User: The target is SH3 domain-binding glutamic acid-rich-like protein 3.

Target sequence: MVITIYYASITATPELESQQKTIFNTLDCLNIQYQLVDLSTGQGLLEEMRAKIRDPKAVAPQMFNGDQYCGGYEVFFQAVEAKKVKEFLKLETCQN

Starting binder: QSEREIMEEIAEAAKNRDAKAAEKGFRKLRKWIKDNEKILPKEYIRNTRKVLRIFEDAGREGDFRMLYNQAEAILSEQ

All structures and binding outcomes here are computed predictions rather than measurements.

How does the binder fare with E61I/A73G/I74W?

Advisor: The calculation disfavors it. In the starting binder, E61 on helix 3 forms a salt bridge with target K21, while A73 and I74 on helix 4 rest against target L30 and C29, respectively. The variant cannot be placed reliably. Lost charge, a helix-loosening glycine or a bulky tryptophan could each be responsible.

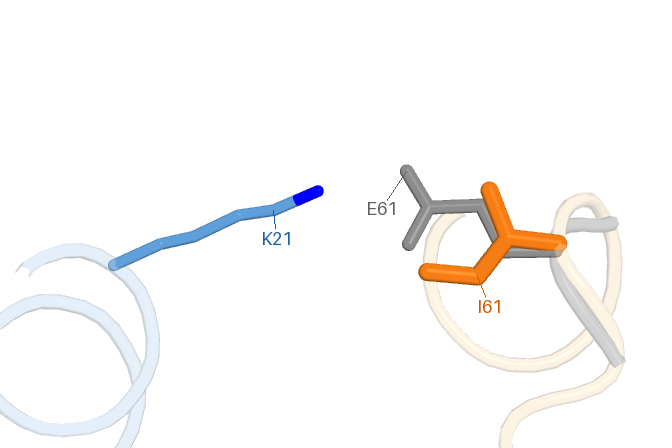
E61I near target K21, overlaid on the earlier design's pose, with the old side chain gray, the new one orange and the target blue. Only one of the repeated predictions is pictured each time, with dashes for its possible hydrogen bonds; only those that persist from model to model count as bonds in the text.

User: What about F55D/A73V?

Advisor: This is disfavored relative to the start too. Binder F55 on helix 3 only grazes target C29, and A73 meets target L30. No dependable complex emerges, perhaps because aspartate puts a charge in a hydrophobic spot, or because valine suits a helix less well than alanine.

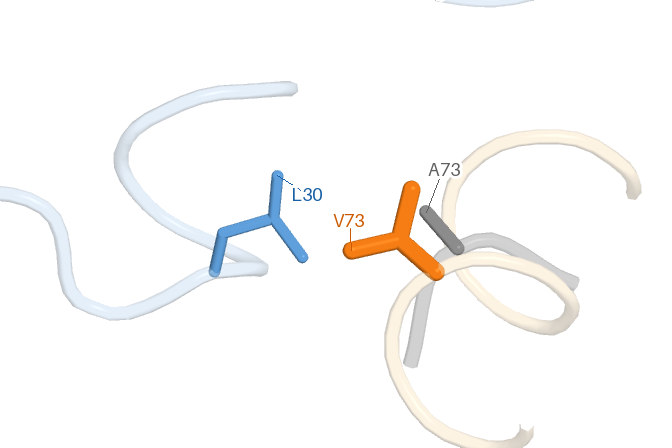
A73V beside target L30, overlaid on the earlier design's pose.

User: And V51I/M66E/E72R?

Advisor: The start is again favored over the variant. Its V51 on helix 3 contacts target C29; on helix 4, M66 contacts target T22 and E72 pairs with target K83. The new contacts are uncertain, though arginine would plausibly repel that lysine.

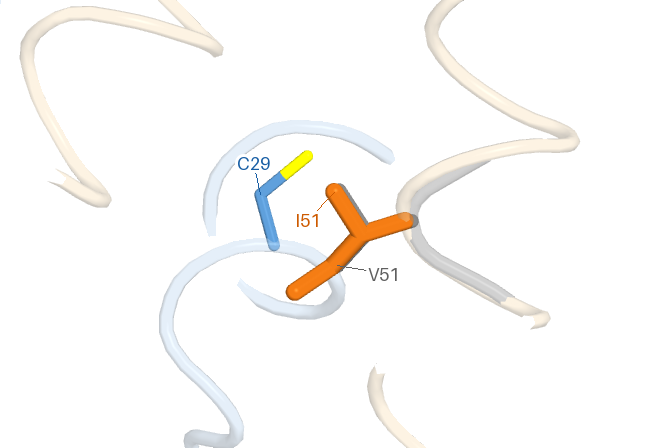
V51I beside target C29, superimposed on the earlier design's pose.

User: What does E72K do alone?

Advisor: It is disfavored. The binder gives up the glutamate that bridges to target K83, and its placement becomes unreliable. Since this is the only mutation, it suggests that a positive charge is unwelcome here.

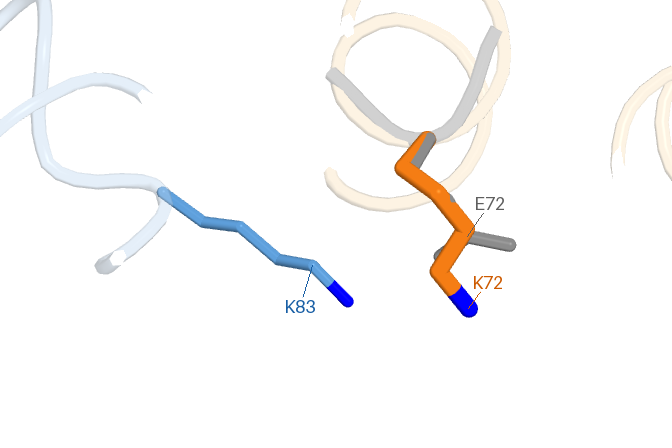
E72K beside target K83, overlaid on the earlier design's pose.

User: How about N47E/R65G?

Advisor: The calculation disfavors the pair. Binder N47 on helix 3 originally touches target N31, and R65 on helix 4 lies against target F77 while forming a salt bridge with target E81. Glycine can do neither, but with two mutations and no trustworthy geometry, the cause stays open.

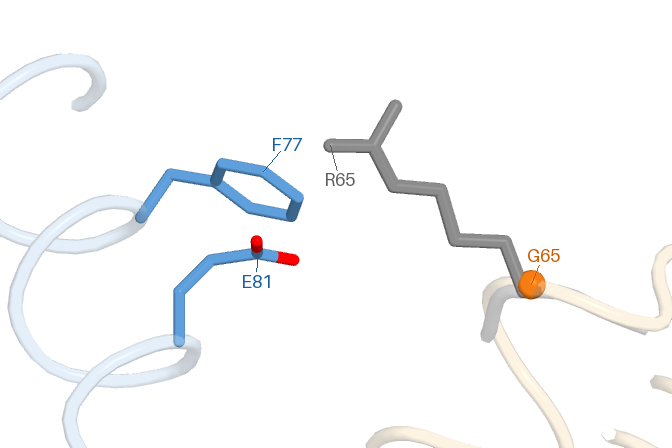
R65G with target F77 and E81, superimposed on the earlier design's pose.

User: And N47T/R65K at the same positions?

Advisor: It is also disfavored, leaving the start as the running best. Threonine stays polar and lysine stays positive, yet the model cannot say whether the contacts with target N31, F77 and E81 survive. Preserving general character at both positions is apparently not enough.

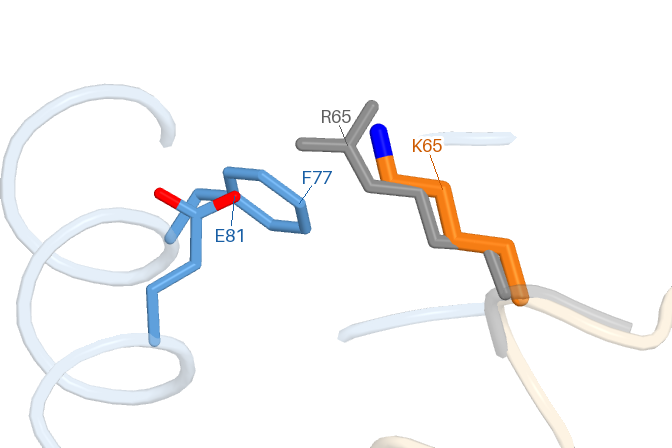
R65K with target F77 and E81.

User: What happens with I74F?

Advisor: This mutation is favored and becomes the running best. Isoleucine sits against target C29, whereas phenylalanine only brushes it, and binder E77 loses its packing against target K86. The contacts do not explain the gain.

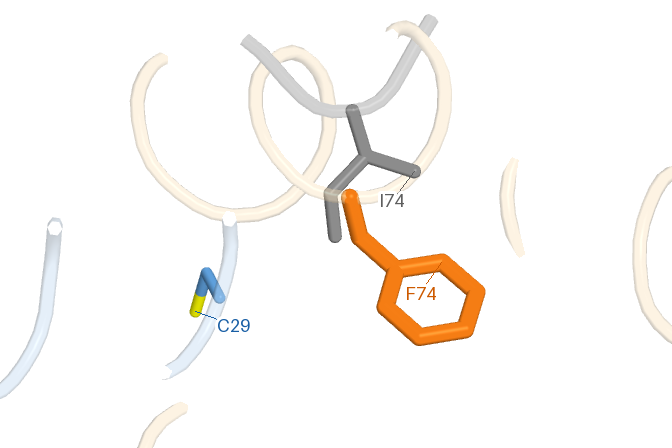
I74F beside target C29.

User: From there, what about F74L?

Advisor: The calculation strongly disfavors it. Binder F74 makes only light contact with target C29, yet leucine leaves the binder without a reliable placement. Both are hydrophobic, so shape may matter here.

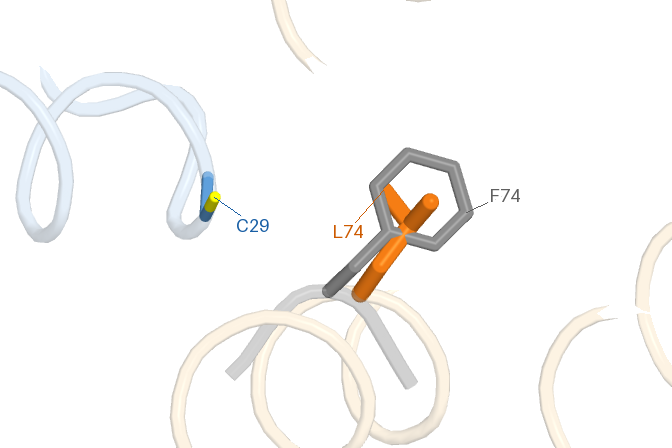
F74L beside target C29, overlaid on the earlier design's pose.

User: How does D57Y/Q70V compare?

Advisor: It is disfavored by a wide margin. In the running best, D57 on helix 3 skims target K21, and Q70 on helix 4 leans on target C29. The variant's arrangement is unresolved. Removing an acid near a lysine could hurt, as could putting a beta-branched valine in the helix.

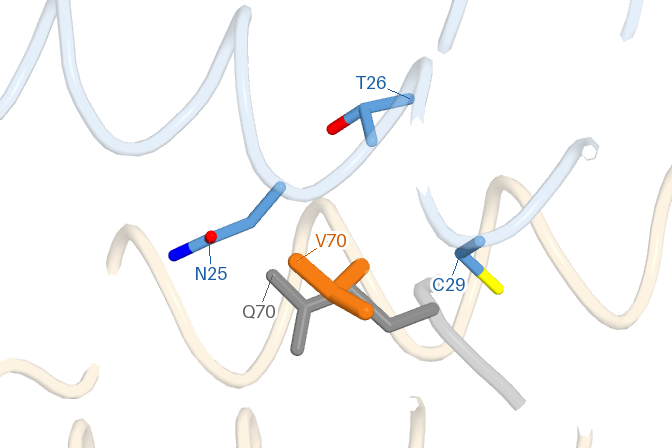
Q70V with target N25, T26 and C29.

User: And Q70I/E72L?

Advisor: That is disfavored, so the I74F design stays. The mutations replace the glutamine next to target C29 and remove the salt bridge to target K83, with no clear new contacts. This fits a useful role for binder E72, although Q70I may contribute.

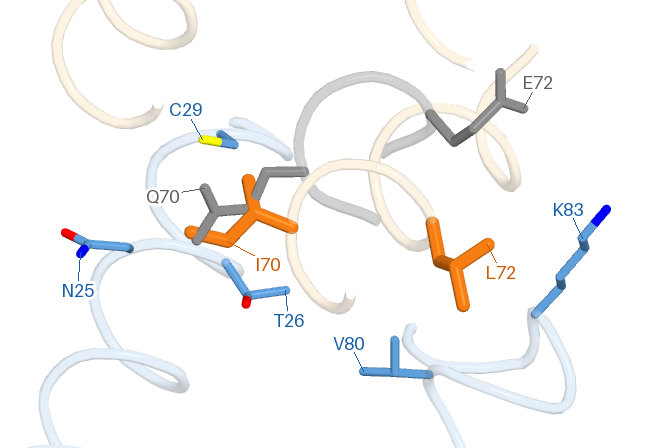
Q70I/E72L with target N25, T26, C29, V80 and K83.

User: What does N69L do?

Advisor: The calculation favors it, and it joins I74F in the running best. On helix 4, binder N69 touches target V80 and hydrogen-bonds to target E81. Leucine gives up that bond and nestles against both F77 and V80 of the target, while binder R65 loses its packing with that phenylalanine. A nonpolar side chain of this size probably suits the hydrophobic patch well enough to outweigh the losses.

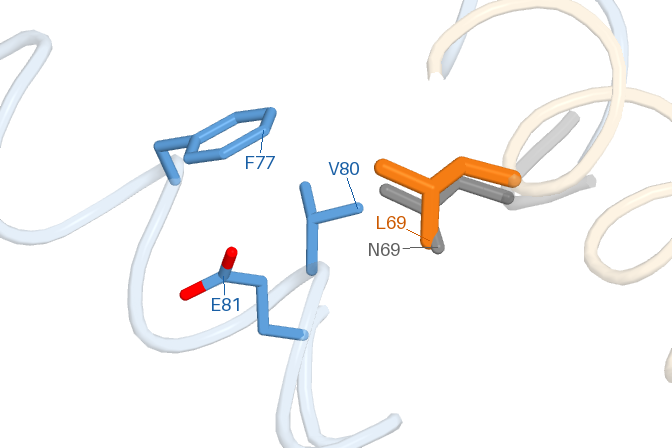
N69L with target F77, V80 and E81.

User: What about A58Y/Q70A?

Advisor: It is favored, and both mutations carry forward. Binder A58 on helix 3 has no consistent contact, but tyrosine reaches target N25, lying against it and forming a hydrogen bond. Alanine at binder position 70 keeps only a faint contact with target C29, and binder M66 shifts from target T22 to F77. The added reach, the smaller side chain or both may improve the fit.

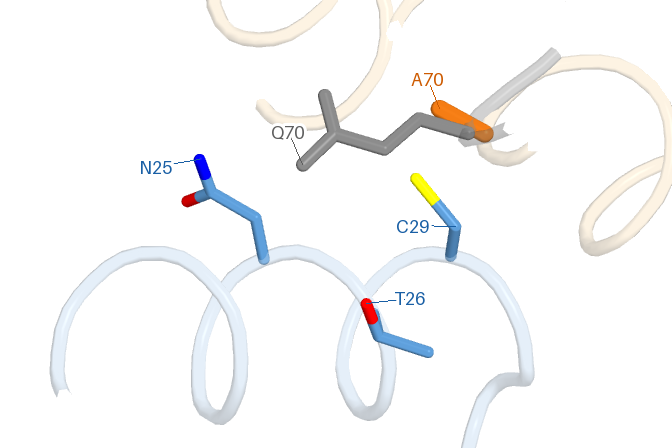
Q70A with target N25, T26 and C29.

User: How does L69W/A73F fare?

Advisor: It is heavily disfavored. Binder L69 contacts target F77 and V80; tryptophan contacts target V80, E81 and K83 instead. Where binder A73 meets target L30, phenylalanine also reaches target T26, V80 and V85. A broader footprint does not ensure better predicted binding: the large rings may disturb how the helix sits, or leaving target F77 may be costly.

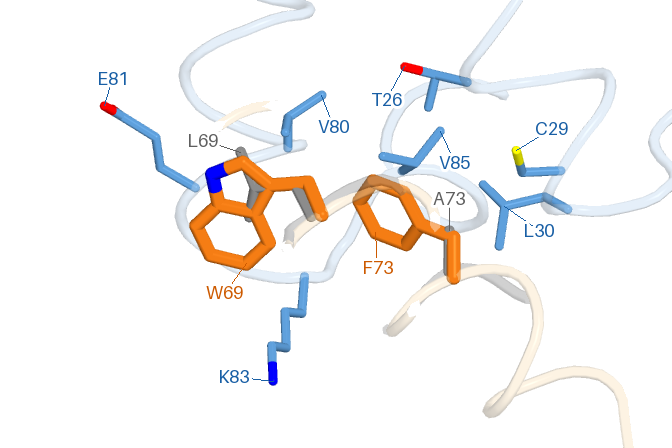
L69W/A73F with target T26, C29, L30, V80, E81, K83 and V85.

User: And N47R/I54K/Y58L?

Advisor: The calculation strongly disfavors this combination. On helix 3 of the running best, N47 lightly touches target D28 and N31, I54 lies across target N25 and C29, and Y58 hydrogen-bonds to target N25. The variant finds no convincing position. Lysine puts a charge into a packed site and leucine cannot make tyrosine's hydrogen bond, but no mutation is isolated.

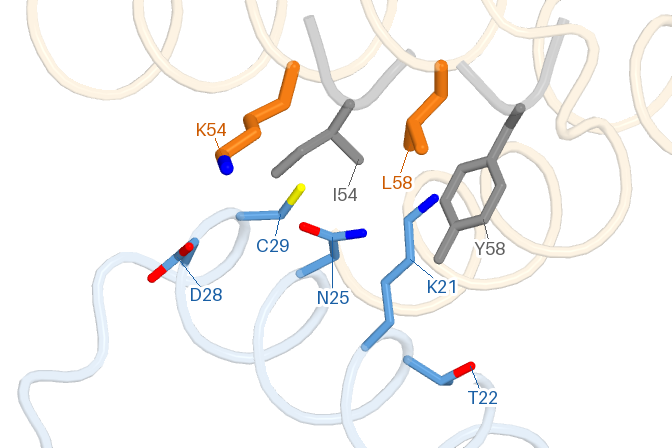
I54K/Y58L with target K21, T22, N25, D28 and C29.

User: What about I54K/Y58K/E77K?

Advisor: This too is disfavored by a large margin. Besides replacing both binder residues that meet target N25, it reverses the charge of E77 on helix 4, which rests on target L30 and bridges to target K86. The new interface is uncertain, but repulsion from that lysine could add to the cost.

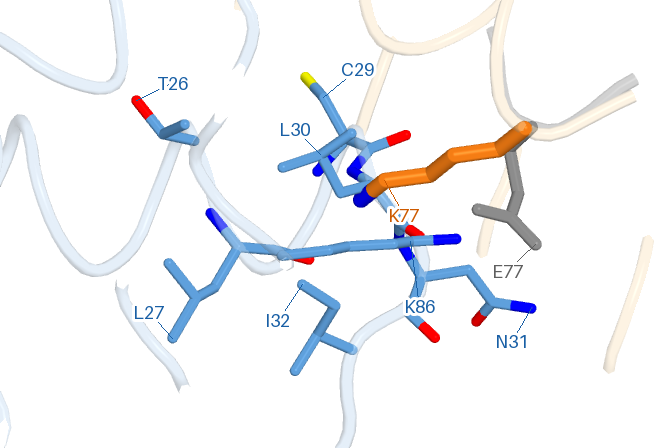
E77K with target T26, L27, C29, L30, N31, I32 and K86, overlaid on the earlier design's pose.

User: How does I54K/E77L do?

Advisor: It is strongly disfavored. Even with Y58 retained, the binder has no dependable placement. Leucine cannot form the salt bridge to target K86, and lysine may fit poorly where isoleucine covers target N25 and C29. Every variant containing I54K fares badly, making it a suspect, though it never appears alone.

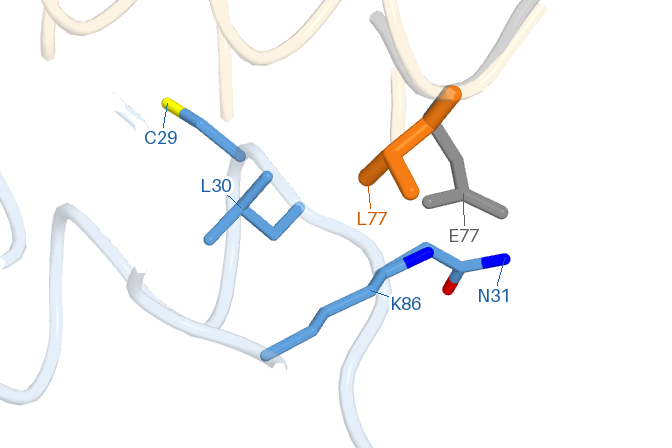
E77L with target C29, L30, N31 and K86, superimposed on the earlier design's pose.

User: What happens with M7L/N47R/F74V?

Advisor: The calculation favors it, and all three enter the running best. Binder position 7 on helix 1 makes no persistent target contact before or after. Binder R47 turns asparagine's glancing contact with target N31 into close packing and a hydrogen bond. Binder V74 sits against target C29 more fully than phenylalanine does, while binder V51 loses its packing there. The credit cannot be divided, but the result suggests N47R is not the main problem in N47R/I54K/Y58L.

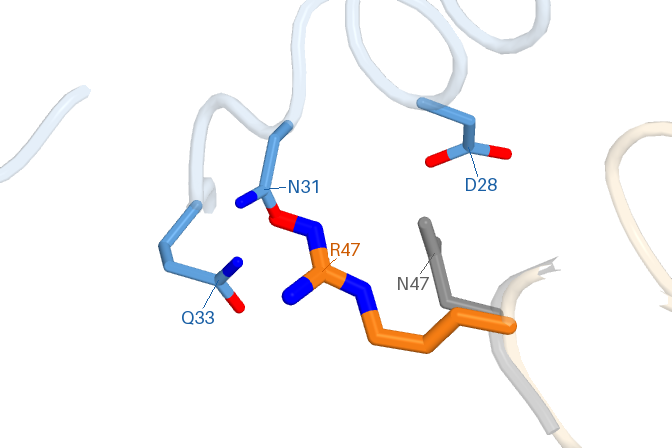
N47R with target D28, N31 and Q33.

User: And Y58R?

Advisor: It is strongly disfavored, so tyrosine stays. Binder Y58 both lies against target N25 and hydrogen-bonds to it, whereas arginine yields no reliable complex. Arginine can form hydrogen bonds too, so the ring's shape may matter, or a positive charge may sit badly near target K21.

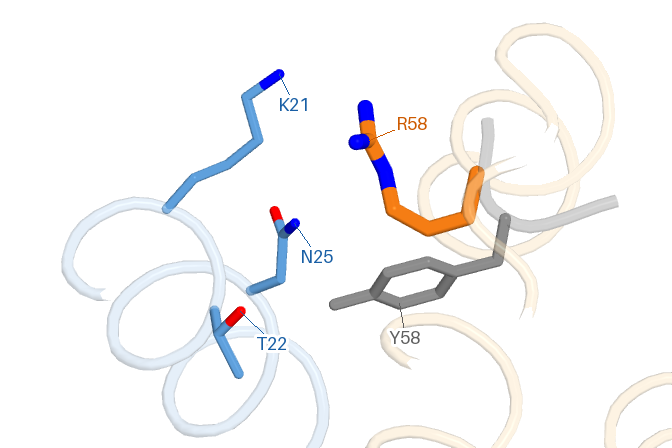
Y58R with target K21, T22 and N25.

User: Which design comes out best overall?

Advisor: The one carrying M7L/N47R/A58Y/N69L/Q70A/I74V. The calculation strongly favors it over the start, and its interface is predicted with confidence.

Its sequence: QSEREILEEIAEAAKNRDAKAAEKGFRKLRKWIKDNEKILPKEYIRRTRKVLRIFEDYGREGDFRMLYLAAEAVLSEQ

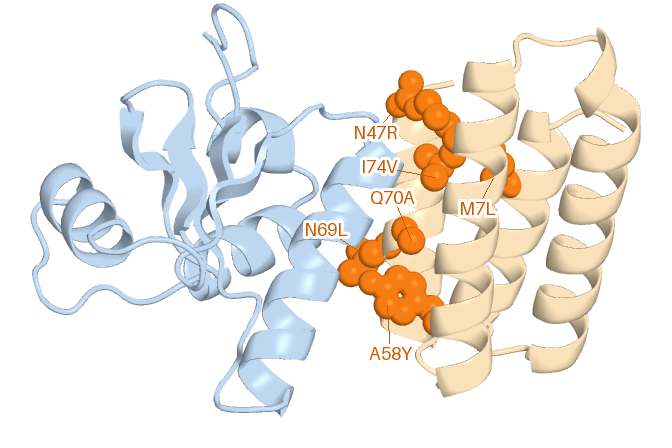
The whole final complex, with the target pale blue, the binder pale orange and side chains that differ from the start as orange spheres.

User: What does this target want from a binder?

Advisor: The predictions favor a hydrophobic center of small and medium side chains on binder helices 3 and 4. Binder I54, A73 and V74 surround target C29, with A73 also meeting target L30, while binder M66 and L69 cover target F77 and V80. Leucine at 69 is supported by a single mutation; alanine at 70 and valine at 74 are favored only in combinations. Position 74 follows no simple size rule: phenylalanine is favored over both isoleucine and leucine, yet the best design carries the smaller valine.

Around that center, the favored design matches polar partners: binder Y58 and R47 hydrogen-bond to target N25 and N31, and binder K50, E72 and E77 form salt bridges with target D28, K83 and K86, respectively. Binder K50 is never varied, so its importance is untested.

The predictions argue directly against lysine at binder position 72, arginine at 58 and leucine at 74. Less directly, they caution against lysine at 54, removing the acid at 77, beta-branched residues at 70, and large aromatic rings at 69 and 73 together.